Engineer: The target is a TfoX/Sxy family protein from Pseudomonadota: MSVSREFLDWVLELLAPLGAVAARRMFGGYGLFLDGLMFAIVVDDVVWFKTDSQNRERFVSIGEPPFTYQRNGKPAQLNFYRAPDEAFDAPHTLKPWARSAFEAALRASRAKSAPRPRKAVD

The starting design is an 87-residue minibinder: SKESAFDIIEKNFSGAAQVFFIVMMHAAQRRLAKLGSPKAAEFLRELARKVVARGREIAGDRDLTAEELKEILEEAERLLKEFEAAN

Where do they meet?

Analyst: Binder helices 2 and 4 cover a hydrophobic target surface around M26, F27, F33 and M38, bordered by R24, R25 and D44. Helix 1 lies against target Y69 and R71. All structures and binding changes here are computed predictions, not observations.

Engineer: Binder E77 forms a salt bridge with target R25 and, like L80, touches target F27. What does E77L/L80F do?

Analyst: The calculation shows no real preference. Both new residues touch F27 and binder Q29 gains a hydrogen bond to the target's Q70 backbone. The salt bridge is lost, so it may be dispensable or compensated for.

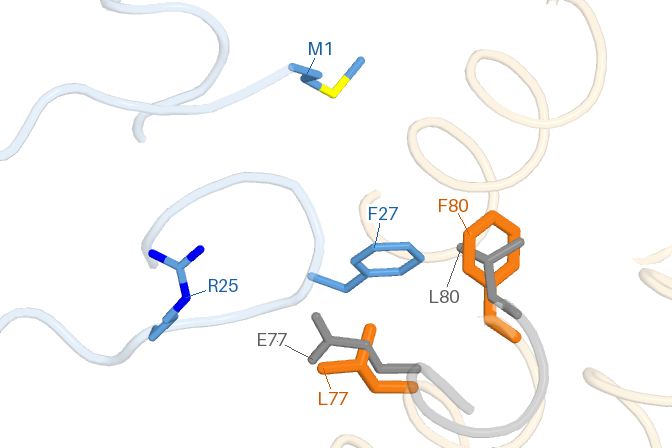
E77L/L80F is shown with old side chains in gray, new ones in orange, and target M1, R25 and F27 in blue. Only one of the repeated predictions is pictured each time, with dashes for its possible hydrogen bonds; a bond that most other predictions lack is treated as absent in the text.

Engineer: And R31Y? That arginine rests against target M1 and F27.

Analyst: It is neither favored nor disfavored. Tyrosine keeps only M1, suggesting that this F27 contact matters little.

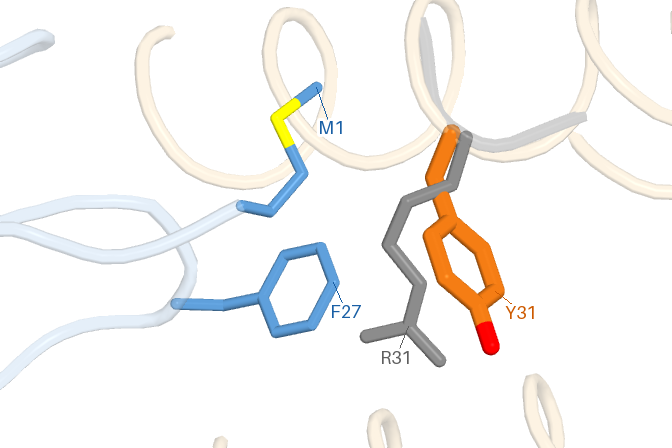
R31Y is shown beside target M1 and F27.

Engineer: Binder V19 touches target M38 and F80, while loop residue D63 pairs with target K112. How does V19L/D63Q fare?

Analyst: The calculation strongly disfavors it. Leucine additionally reaches target I41 and L78, and glutamine loses the salt bridge. Crowding or the missing charge could be responsible.

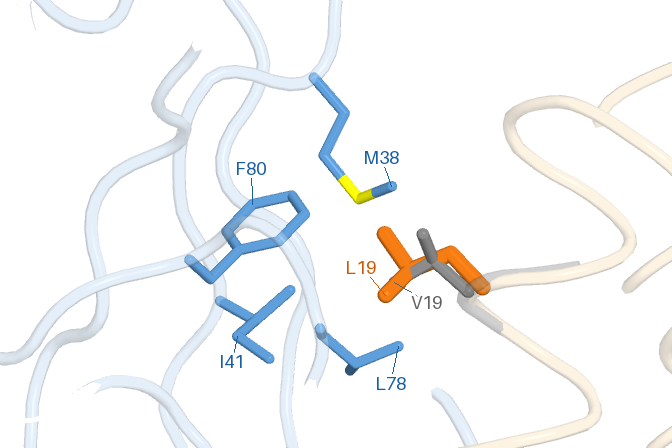
V19L appears among target M38, I41, L78 and F80.

Engineer: What about V23A/A66K? V23 sits against target M26 and G28, and A66 grazes target R24.

Analyst: This variant is heavily disfavored. Alanine loses G28, while lysine meets target R24 and F33. Looser packing and repulsion from R24 are both plausible costs.

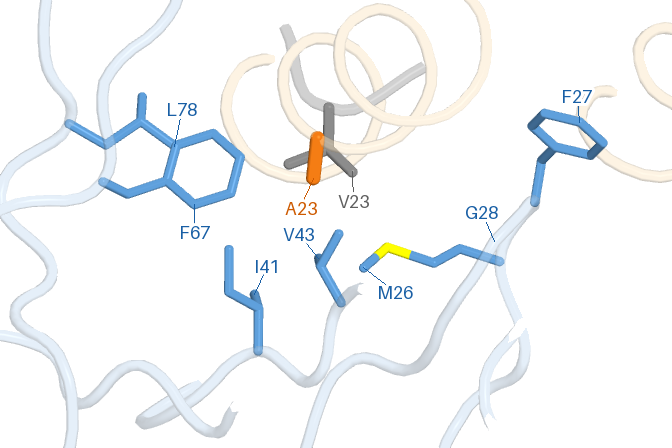
V23A is shown with target M26, F27, G28 and their neighbors.

Engineer: Binder D7 pairs with target R71 and hydrogen-bonds to N72, while V19 meets target M38 and F80. What happens with D7K/V19L?

Analyst: It is disfavored by a wide margin. Lysine hardly reaches R71, and leucine adds target L78. Both V19L variants fare badly, which casts suspicion on leucine, though the charge reversal may contribute.

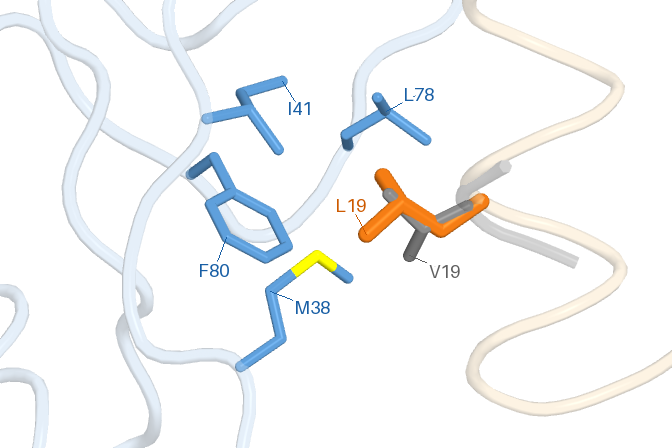
V19L is drawn with target M38, I41, L78 and F80.

Engineer: And R31F/L80Y, where both original residues touch target F27, and R31 also target M1?

Analyst: The calculation is about indifferent. The rings keep the same partners, so position 31 seems not to need a charge.

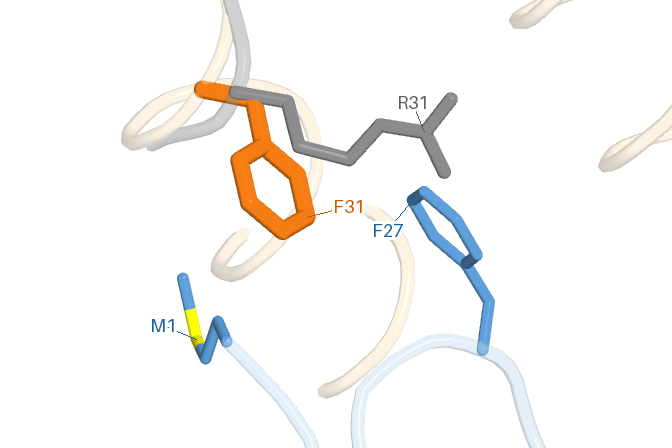
R31F appears beside target M1 and F27.

Engineer: A16, on binder helix 2, leans on target M38. How does A16D compare?

Analyst: The calculation favors it, and it becomes the working design. Aspartate still touches M38, so the contacts don't explain the gain.

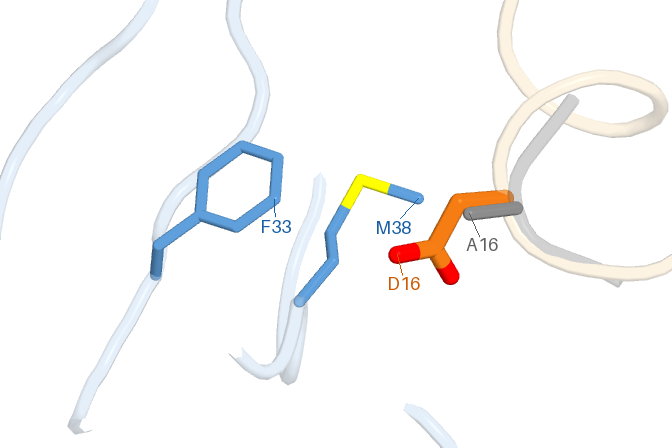
A16D is shown near target F33 and M38.

Engineer: On that background, what of V23A/L80V? V23 contacts target M26 and G28, and L80 contacts target F27.

Analyst: It is disfavored. Alanine again loses G28, although V80 keeps F27 and binder A27 and A28 now meet it too. The recurring substitution suggests that alanine underfills position 23.

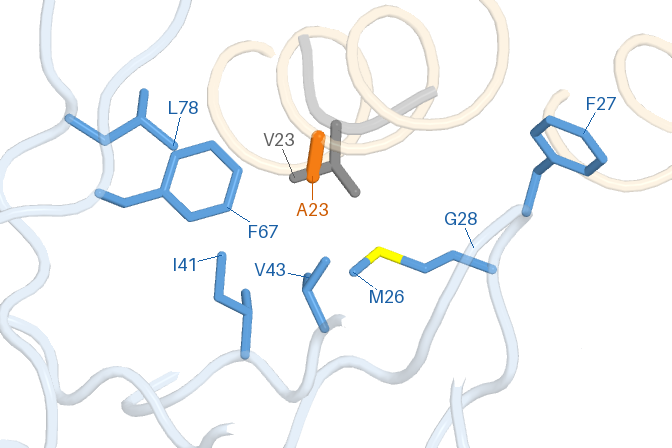
V23A is drawn with target residues including M26, F27 and G28.

Engineer: Binder R30 makes a salt bridge with target D44. What does R30K change?

Analyst: Little, by the calculation. Lysine preserves the bridge, so either positive side chain apparently serves.

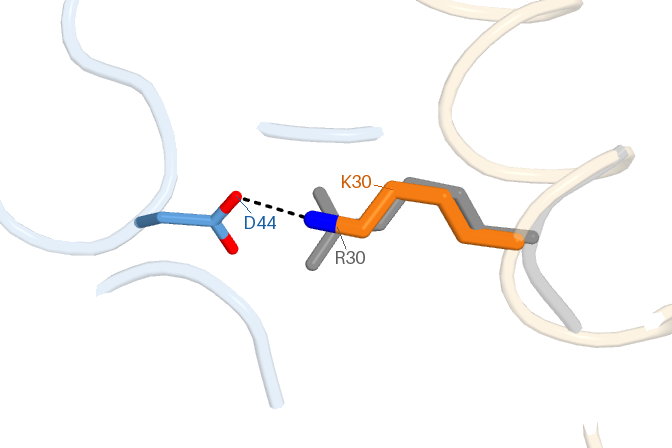
R30K appears with target D44.

Engineer: V19I/V23F replaces the valine on target M38 and F80 and the one on target M26 and G28. What is predicted?

Analyst: The pair is sharply disfavored. Isoleucine adds target L78, and phenylalanine trades G28 for target I41, V43 and F67. Binder D16 also pairs with target K50. Despite these new contacts, the ring may be too bulky for its space.

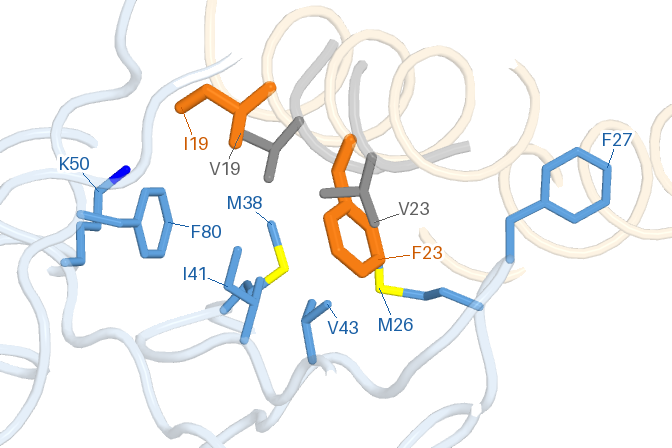
V19I/V23F is shown amid target M26, M38, I41, V43 and F80.

Engineer: Binder F20 covers target M26, F33 and M38, while binder A27 only brushes target F27 and G28. How about F20S/A27L?

Analyst: This variant is favored, and both substitutions join the working design. Serine largely withdraws, and leucine settles on G28. Binder D16 hydrogen-bonds to M38's backbone and A66 meets F33, though binder V23 leaves G28 and E10 loses its hydrogen bond to target Y69. Shifting bulk along helix 2 may seat it better, but neither substitution can be credited alone.

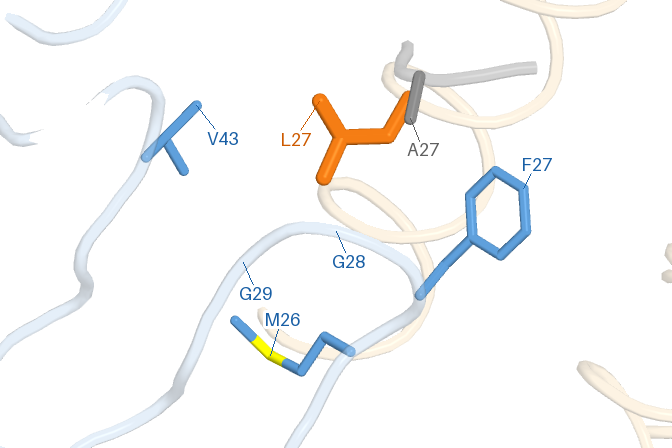
A27L is drawn near target M26, F27, G28, G29 and V43.

Engineer: With binder A66 now against target F33, what does A66Q do?

Analyst: It comes out about level. Glutamine keeps F33, reaches target G36 and hydrogen-bonds to R24. Binder K70 loses its packing against R24, as does D63 against target K112, possibly offsetting that.

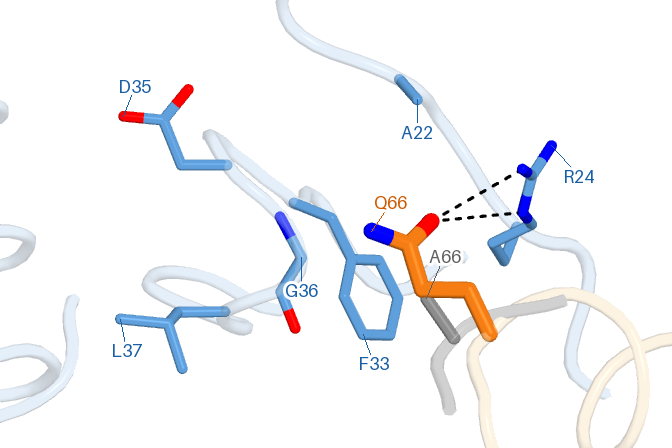
A66Q appears with target residues including R24, F33 and G36.

Engineer: K70, on binder helix 4, lies against target R24. And K70R?

Analyst: The calculation leans neither way. Arginine finds no lasting target contact, suggesting that lysine contributes little there.

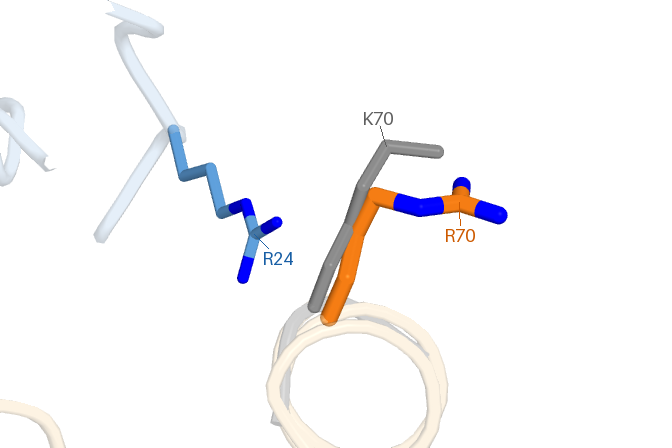
K70R is shown with target R24.

Engineer: What about V19I/L80Y, with V19 on target M38 and F80, and L80 on target F27?

Analyst: The prediction is essentially unchanged. Those contacts persist, and isoleucine adds target L78. Its tolerance here points toward phenylalanine as the problem in V19I/V23F, although the background differs.

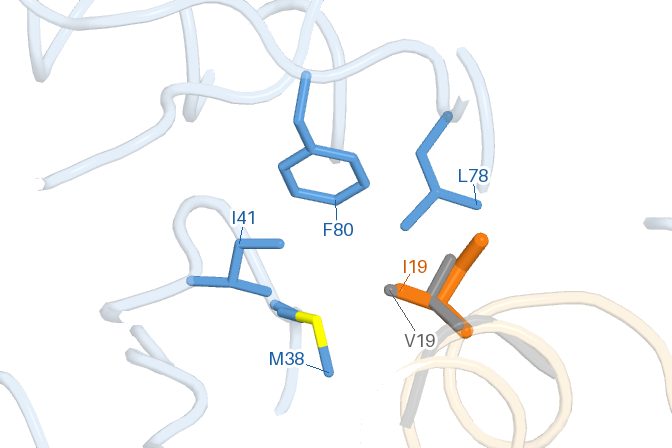
V19I is drawn among target M38, I41, L78 and F80.

Engineer: D7 pairs with target R71, and A66 touches target F33. How does D7P/A66L do?

Analyst: It roughly ties with the working design. Proline gives up the salt bridge, leucine touches target R24 and F33, and binder E10 regains its bond to target Y69. Gains and losses may cancel.

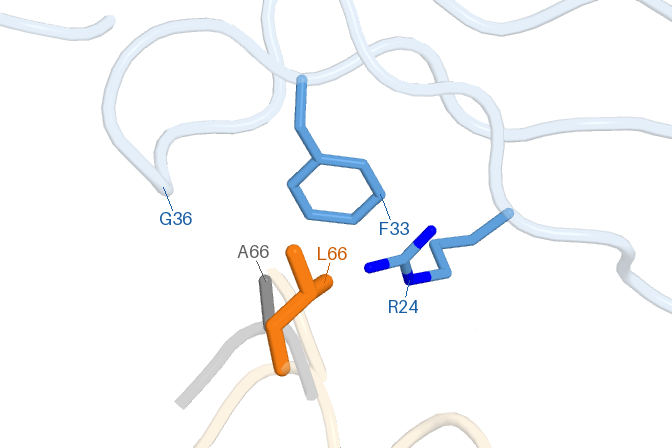
A66L appears beside target R24, F33 and G36.

Engineer: And K70E/L73A? K70 rests on target R24, and L73 on target M26.

Analyst: The calculation favors this variant, making it the working design. Glutamate lies along target R24 and R25, forming a salt bridge with the first and a hydrogen bond to the second's backbone. Alanine scarcely reaches the target, while binder L69 meets target F33. Complementary charge is a likely reason, though the smaller residue at 73 may also help.

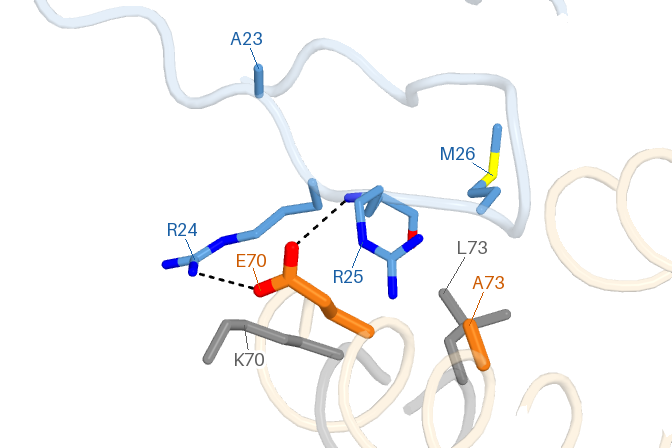
K70E/L73A is shown with target A23, R24, R25 and M26.

Engineer: Which design is best overall?

Analyst: The one carrying A16D/F20S/A27L/K70E/L73A, which the calculation strongly favors over the start: SKESAFDIIEKNFSGDAQVSFIVMMHLAQRRLAKLGSPKAAEFLRELARKVVARGREIAGDRDLTAEELEEIAEEAERLLKEFEAAN

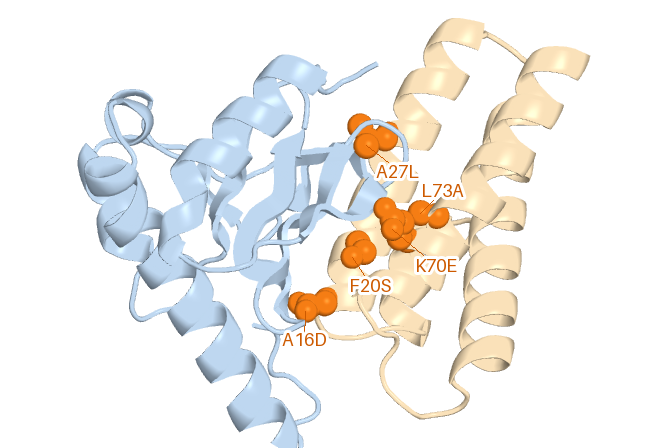
The whole final complex shows the target in pale blue and the binder in pale orange, with side chains that differ from the start as orange spheres.

Engineer: What does this target want from a binder?

Analyst: The predictions favor a closely fitted, mostly hydrophobic helix 2: valine or isoleucine at 19 against target M38 and F80, and valine at 23 against target M26. They also favor aspartate at 16, and serine at 20 together with leucine at 27. On helix 4, they prefer glutamate at 70, facing target R24, combined with alanine at 73.

Around that core, binder D7 and E10 pair with target R71, and arginine or lysine at 30 pairs with target D44. Positions 31 and 80 accept aromatic rings without clear benefit. The substitutions to avoid are leucine at 19 and alanine or phenylalanine at 23, though each is disfavored only in combinations that leave its own share uncertain. Extra contacts alone do not ensure better predicted binding.